# Reading the helical face of ribonuclease P protein component 4

The surface covered by this minibinder was a mostly helical face of an archaeal ribonuclease P protein component 4. It combined a hydrophobic strip of tryptophan, isoleucine, leucine and tyrosine with a largely positive border of arginine and lysine. All structures and binding effects described here were predicted by computer, and none was measured.

The target sequence: MKHAKWQQIALERIYRLFELAQQELEKHPQRSKRYVNIALEISKKARARIPDELKTSYCKSCHAYLADGKNADVKKIGRITFVKCRGCGFERKTGRKRGGSEKNGHN

The starting binder, 75 residues long: DVENFIDLEKFIVKNAKEVVGEFDDERLSRRLMRSIRRLTRRFRRLAKKKDLIRMFLTIFKMLDKIIEFLDKIFN

A model of the two together, with the target as the first chain:
């Protein structure tokens, strides 16, 4: 149904919204969260996947843009990145495992 | 798909209204909201025709107007 060109159109706007969210994070965190919410809704309704490199830049629970040392704690252990949102306490791990033996949708 | 795009359009319009309320620039805010109203009327016509391609493009034109507004506020 969707063409690769349409996904590129959506992805360009998703990246721009995350840039705006980063720019606004310190002075206006609620505005920052709004831009993340817009990007996530575009991803959901237009079926445009959030790039993997952005997946650690927002909290899946409260949708805050996450900056290590400011409102998030980021820890890297091997190939796995652990991210904790200071605002709501949500914790998440991302990374690549060899073999891929565990196929879980858990947080 | 038609329903998903209708939901997205409503979400974008809601966020445009909230964004203009966050800044003290009446001229840019009126300009943004005029553009959003015009695009909303077009979107409604396209939704009646179930023209998914043009509905998709119209939603992103609305988003581009919001981003242009923010760029002018910040620059």
């Amino acid at each position: 149904m969707k063409h690769a060109k349409w996904q590129q159109i959506a992805l360009e706007r998703i990246y721009r919204l995350f840039e705006l969210a980063q720019q606004e994070l310190e002075k206006h965190p609620q505005r920052s969260k709004r831009y993340v919410n817009i990007a996530l809704e575009i991803s959901k309704k237009a079926r445009a996947r959030i790039p993997d490199e952005l997946k650690t830049s927002y909290c899946k629970s409260c949708h805050a843009y996450l900056a290590d040392g400011k409102n998030a704690d980021v820890k890297k252990i091997g190939r796995i990145t652990f991210v904790k949102c200071r605002g709501c306490g949500f914790e998440r791990k991302t990374g690549r495992k060899r073999g891929g033996s565990e196929k879980n949708g858990h947080n | 798909d038609v329903e998903n795009f209708i939901d997205l359009e409503k979400f974008i319009v809601k966020n445009a209204k909230e964004v203009v309320g966050e800044f003290d620039d009446e001229r840019l805010s009126r300009r943004l909201m005029r553009s959003i109203r015009r695009l909303t009327r077009r979107f409604r016509r396209l939704a009646k025709k179930k023209d998914l391609i043009r509905m998709f493009l119209t939603i992103f034109k609305m988003l581009d107007k919001i981003i242009e507004f923010l760029d002018k506020i910040f620059n």

The binder met the target mainly through two helices. Helix 1 ran along the target's R31, R34, I38, E41 and K45, while helix 3 stretched from the target's W6, past R13 and R16, to L20 and E24. A script chose the mutations, and each candidate was built on and compared with the incumbent, the best design up to that point.

## The middle of helix 3 and the length of helix 1

The first candidate carried L63Y, and its computed binding went down sharply. The binder's L63 had packed against the target's R13 and I42, near the center of the interface. With tyrosine there, no reliable pose emerged, so its contacts could not be described. A rigid ring tipped with a hydroxyl may simply have been too bulky or too polar for the space leucine filled.

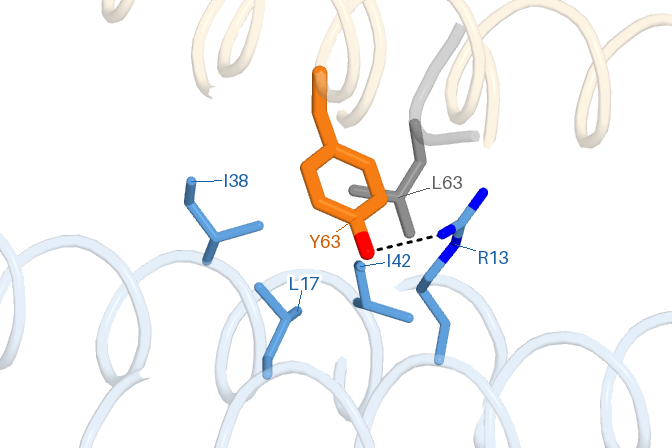
The binder's L63Y near target R13, L17, I38 and I42, with the old side chain in gray, the new one in orange and target residues in blue. Each close-up shows one of several predicted models, with close polar atoms joined by dashes; only those that persist from model to model count as bonds in the text.

D7Y, V19A and I67M came together in a candidate that ranked far lower. The binder's Y7 still lay against the target's K45 but could not form aspartate's salt bridge. Position 19 only grazed the target's R34 with either side chain, and M67 added the target's L20 to an existing contact with R16. Elsewhere, the binder's N15 lost its hydrogen bond to the target's R34. The weakened polar contacts were a plausible cause, though no single mutation could be blamed.

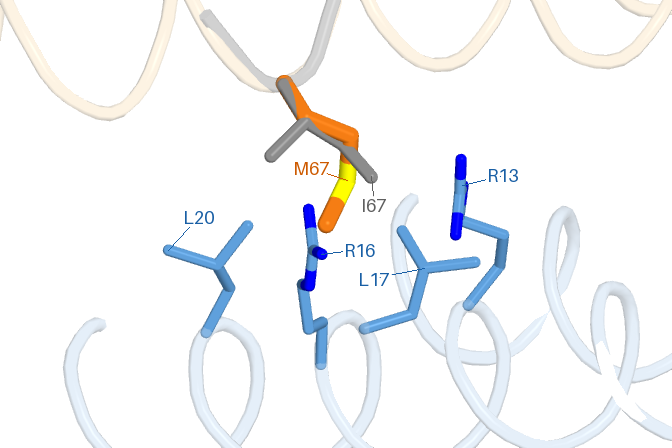
The binder's I67M beside target R13, R16, L17 and L20.

Predicted affinity also decreased steeply with F11Y, I12T and E22D. The binder's Y11 kept the target's I38 and E41 but let go of N37, and T12 lost isoleucine's faint touch on the target's I38. The shorter D22 preserved glutamate's contacts, including salt bridges to the target's R31 and R34. Several other helix 1 contacts disappeared, so adding polar groups beside a hydrophobic patch may have unsettled the helix, although the three effects could not be separated.

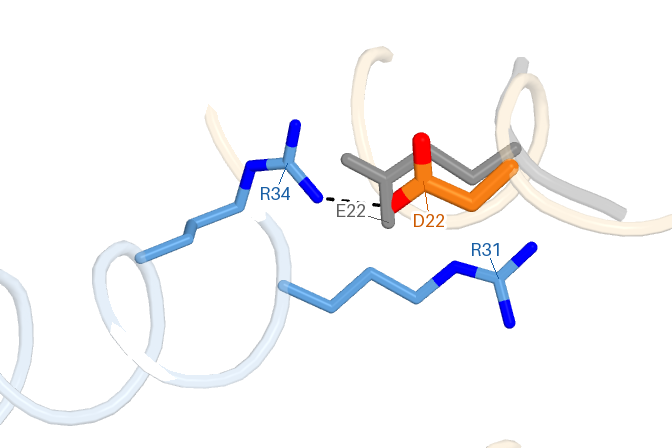
The binder's E22D with target R31 and R34.

N15Q on its own gave a better predicted binder and became the incumbent. Like asparagine, the binder's Q15 hydrogen-bonded to the target's R34 and packed on I38. Nearby, the binder's F11 and E22 actually gave up some packing, so the contacts did not explain the gain. Glutamine generally sits more comfortably in a helix than asparagine does, which may have contributed.

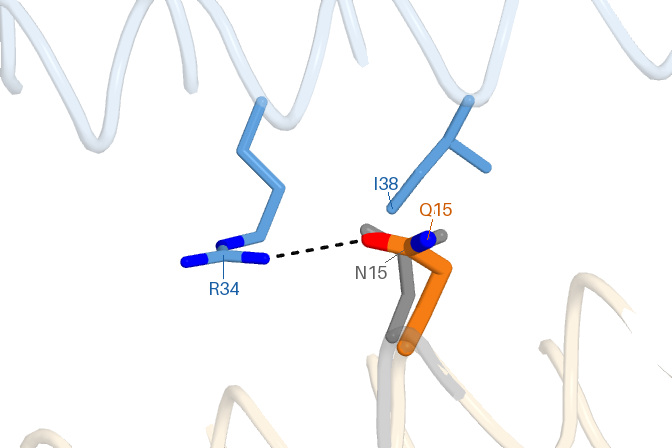
The binder's N15Q next to target R34 and I38.

## The tryptophan and the charged border

The combination of L52F, I53Y and I67T ranked lower. Binder position 52 continued only to skim the target's W6, while Y53 left that tryptophan for the target's K5 and I9. The smaller T67 no longer packed on the target's R16, and the salt bridge from the binder's D71 to that arginine vanished too. New packing by the binder's F56 and L63 apparently did not compensate for changes at two separate places on helix 3.

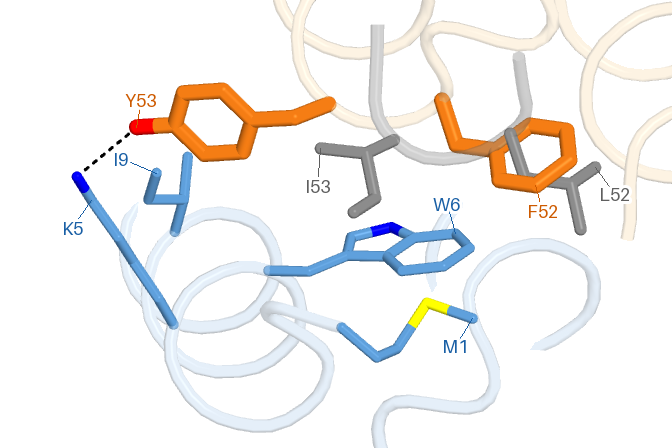
The binder's I53Y and L52F near target M1, K5, W6 and I9.

With D7M, computed binding went down. The binder's D7 had both packed on the target's K45 and formed a salt bridge with it, whereas methionine kept only the packing. Since no other contact changed, this suggested that the negative charge mattered, and that a flexible hydrophobic chain along the lysine was an inadequate replacement.

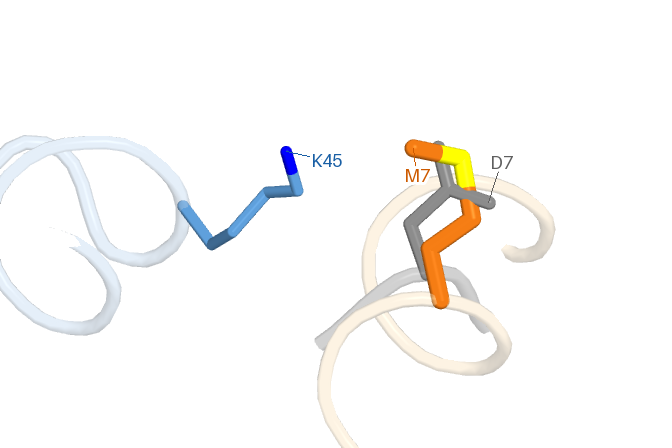
The binder's D7M alongside target K45.

L70K left predicted affinity about where it was, and the incumbent stayed. The binder's L70 had rested on the target's Y35. Lysine instead formed a salt bridge with the target's E24 and packed on R31, while the binder's D71 lost its bridge to the target's R16. One ion pair was in effect exchanged for another, which may be why the new contact brought no net benefit.

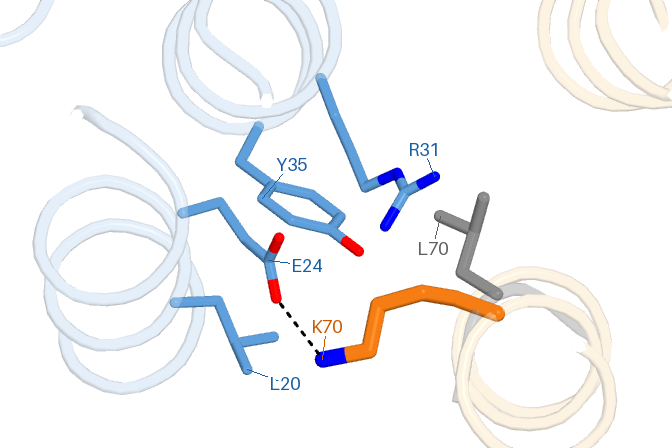
The binder's L70K among target L20, E24, R31 and Y35, with the old binder superimposed on the new pose.

The E22L candidate was a poorer predicted binder. The binder's E22 had formed salt bridges with the target's R31 and R34. Leucine packed on R31 and kept the backbone hydrogen bond to it, but had no charge to offer either arginine. As at binder position 7, trading an acid for a hydrophobic side chain seemed to be a bad bargain along this positive border.

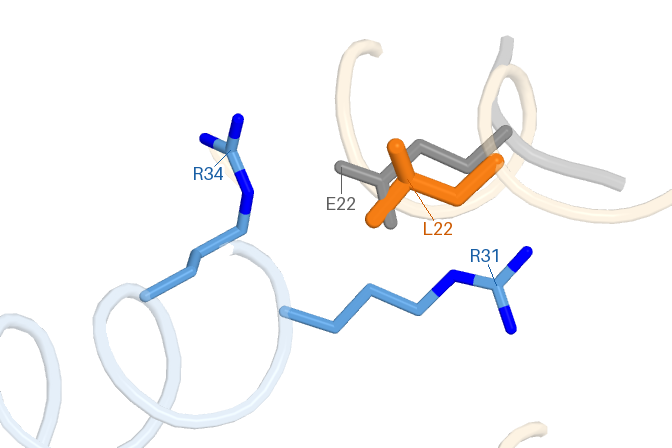
The binder's E22L facing target R31 and R34.

I53E increased predicted affinity, and this candidate took over as incumbent, with N15Q retained. The binder's E53 packed on the target's W6 just as isoleucine had, and no new salt bridge appeared, so the contacts left the improvement unexplained. One possibility was that glutamate's methylene groups could lean on the ring while its charge suited the lysine-rich start of the target.

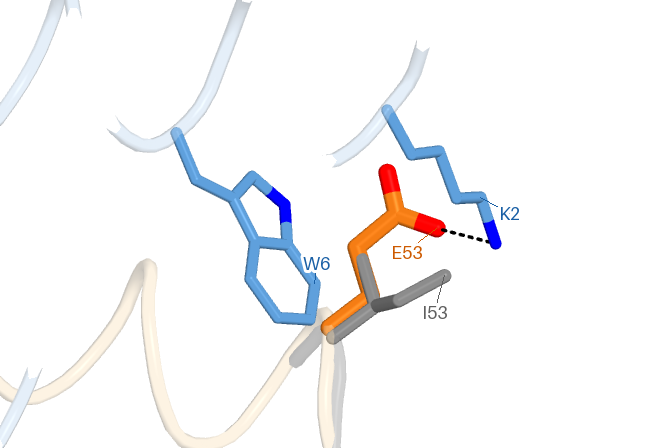
The binder's I53E near target K2 and W6.

## The inner face of helix 1

F5I, F11K and L52F together sent computed binding far down. In the incumbent, the binder's F5 packed on the target's W6 and A46, F11 covered the target's I38 and E41, and L52 made only marginal contact with W6. The candidate could not be placed on the target with any confidence. Removing two aromatic rings from helix 1 could have stripped away important packing, but the part played by each mutation remained unknown.

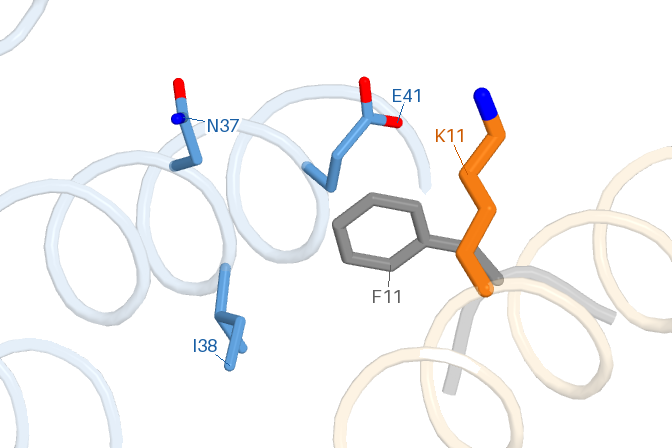
The binder's F11K with target N37, I38 and E41.

L8Y made a much poorer predicted binder. Tyrosine touched the same target residues as leucine, namely E41, I42 and K45. Its neighbors fared differently: the binder's N4 and D7 both lost hold of the target's K45, salt bridge included, despite some added packing along helix 3. The larger ring probably displaced the lysine or the start of helix 1, showing how a mutation could keep its own contacts while disrupting others.

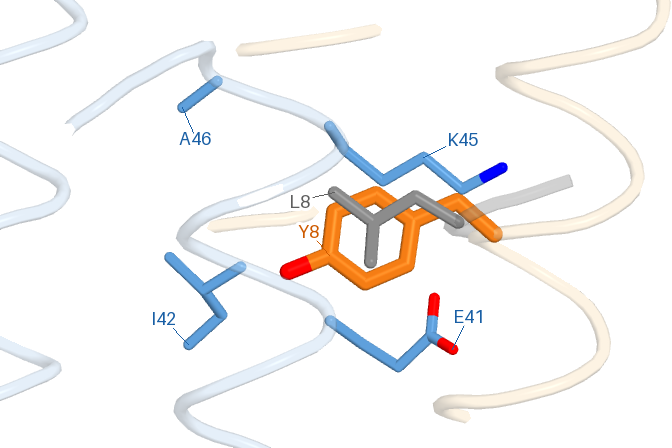
The binder's L8Y against target E41, I42, K45 and A46.

## Helix 2 and the ends of helix 3

E26R ranked about level with the incumbent and was not kept. This binder position lay on helix 2, and neither side chain made lasting contact with the target. Even a full charge reversal had little apparent effect that far from the interface.

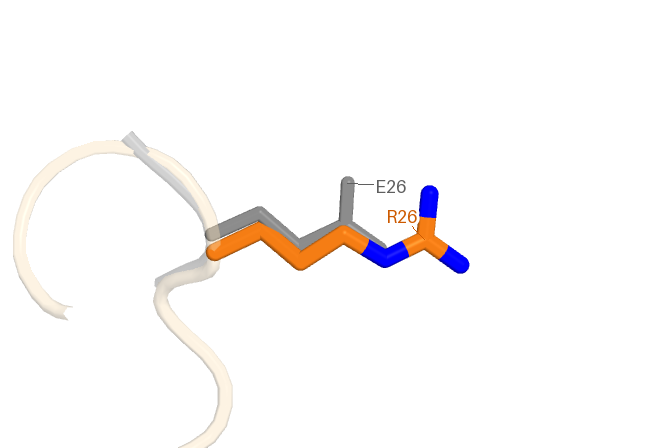
The binder's E26R, with no target residue near enough to be drawn.

Computed binding went up with L46A, L52P and F74L, and all three passed into the new incumbent. Binder position 46 stayed away from the target, and P52 brushed the target's W6 as lightly as leucine had. L74 kept phenylalanine's contact with the target's E24 but lost L20. Meanwhile, packing on the target's I42 passed from the binder's L8 to its L63. Proline is often tolerated at the start of a helix, and the group may have subtly reseated helix 3, but the contacts offered no clear explanation and no mutation was tested alone.

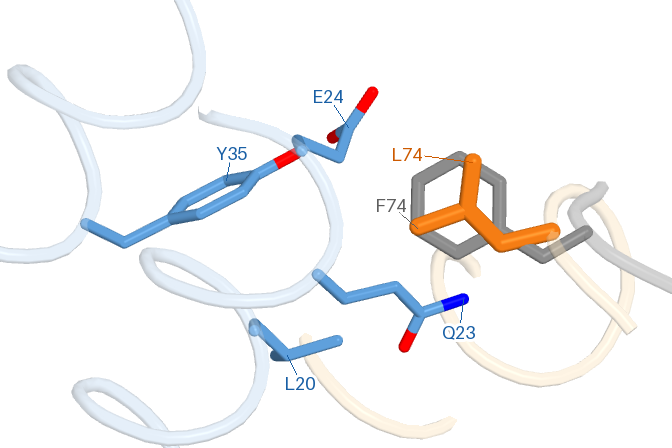
The binder's F74L near target L20, Q23, E24 and Y35.

## Polar contacts around the rim

Q15T made no appreciable difference to predicted affinity, so glutamine remained. The binder's T15 still packed on the target's I38 but lacked the hydrogen bond to R34. That bond therefore looked dispensable, perhaps because an exposed arginine can hydrogen-bond to water just as readily.

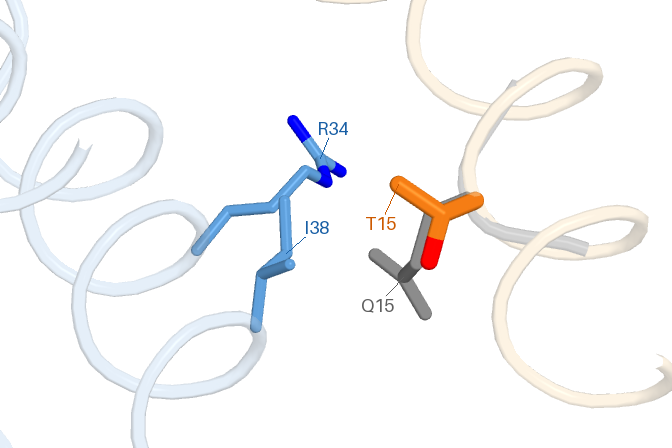
The binder's Q15T beside target R34 and I38.

The N4H candidate ranked about the same as the incumbent and was set aside. Both asparagine and histidine at this binder position packed on the target's K45. There seemed to be room for a small ring at this edge, but nothing extra for it to gain.

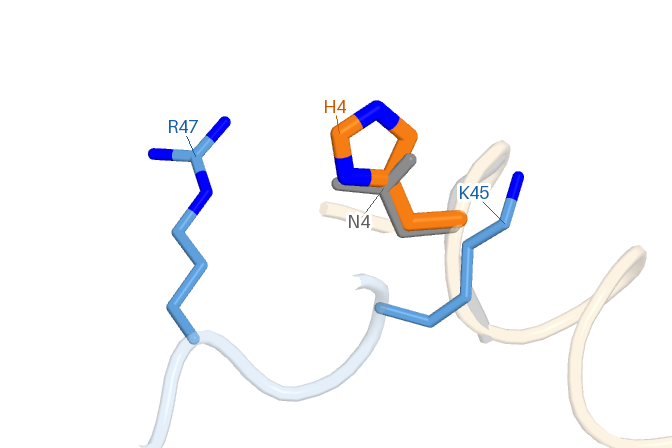
The binder's N4H near target K45 and R47.

With D64Y, computed binding held steady, and the incumbent stood. The binder's D64 had formed a salt bridge with the target's R13, which tyrosine replaced with packing. The binder's F60 also gained a backbone hydrogen bond to R13, and its I67 reached the target's L17. Aromatic rings can lie favorably against arginine, and these additions may have offset the missing charge.

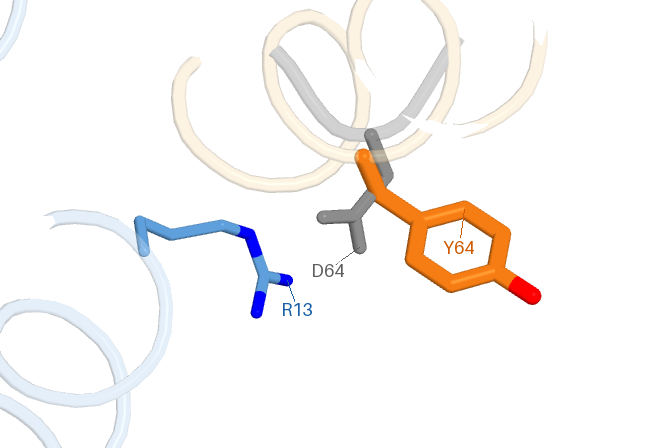
The binder's D64Y with target R13.

D7E was neither a better nor a poorer predicted binder, and it was not adopted. The binder's E7 kept the salt bridge to the target's K45, though it lost aspartate's packing there, and the binder's F5 came off the target's A46. Set beside the decline with methionine, this suggested that charge mattered more than exact length at position 7.

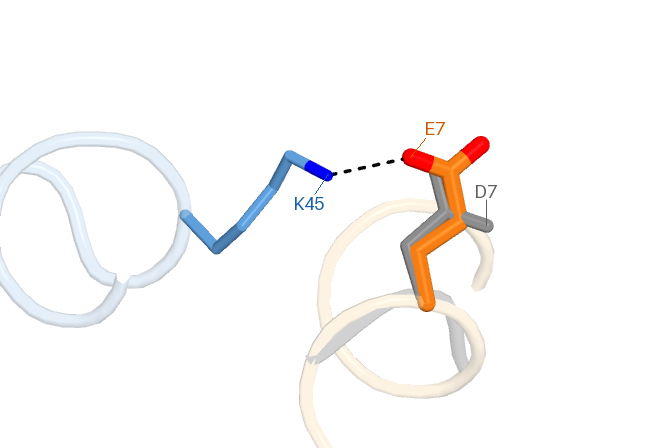
The binder's D7E paired with target K45.

Q15V left the ranking essentially unchanged and did not displace the incumbent. Valine packed on the target's I38 without hydrogen-bonding to R34, and the binder also lost E18's salt bridge to the target's R34 and E22's backbone hydrogen bond to the target's R31. Glutamine, threonine and valine thus all performed comparably. Why asparagine had trailed remained uncertain, since it too had packed on I38.

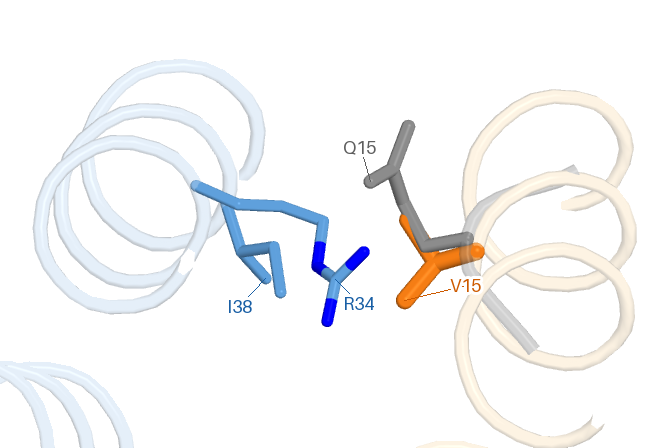
The binder's Q15V next to target R34 and I38.

## What this surface asked of a binder

The best design carried N15Q, L46A, I53E, L52P and F74L. It was a far better predicted binder than the starting design, and its interface was modelled with confidence.

Its sequence: DVENFIDLEKFIVKQAKEVVGEFDDERLSRRLMRSIRRLTRRFRRAAKKKDPERMFLTIFKMLDKIIEFLDKILN

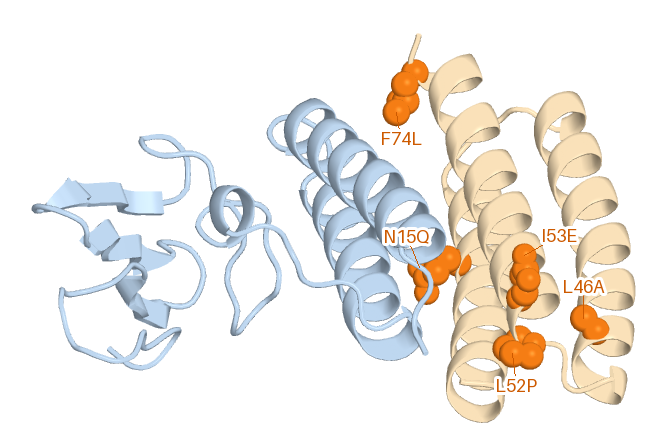
The whole final complex, with the target in pale blue, the binder in pale orange and side chains that differ from the start as orange spheres.

The predictions favored a hydrophobic center of closely fitted side chains. The binder's F5, L8, F11, F56, F60 and L63 covered the target's W6, I9, I38, I42 and their neighbors, although F56 and F60 were never varied. Leucine was strongly preferred to tyrosine at binder positions 8 and 63. Candidates that replaced F11 or I67 also ranked lower, but always with other mutations present.

Around that center, the predictions favored acids at binder position 7, facing the target's K45, and position 22, facing the target's R31 and R34. Glutamate was also preferred to isoleucine at binder position 53, beside the target's W6. Other positions were more forgiving: 15 accepted glutamine, threonine or valine over the target's I38, 4 accepted histidine, 64 tyrosine and 70 lysine. The changes to avoid, by these predictions, were crowding the central leucine sites with aromatic rings and replacing the acids at 7 and 22 with hydrophobic side chains.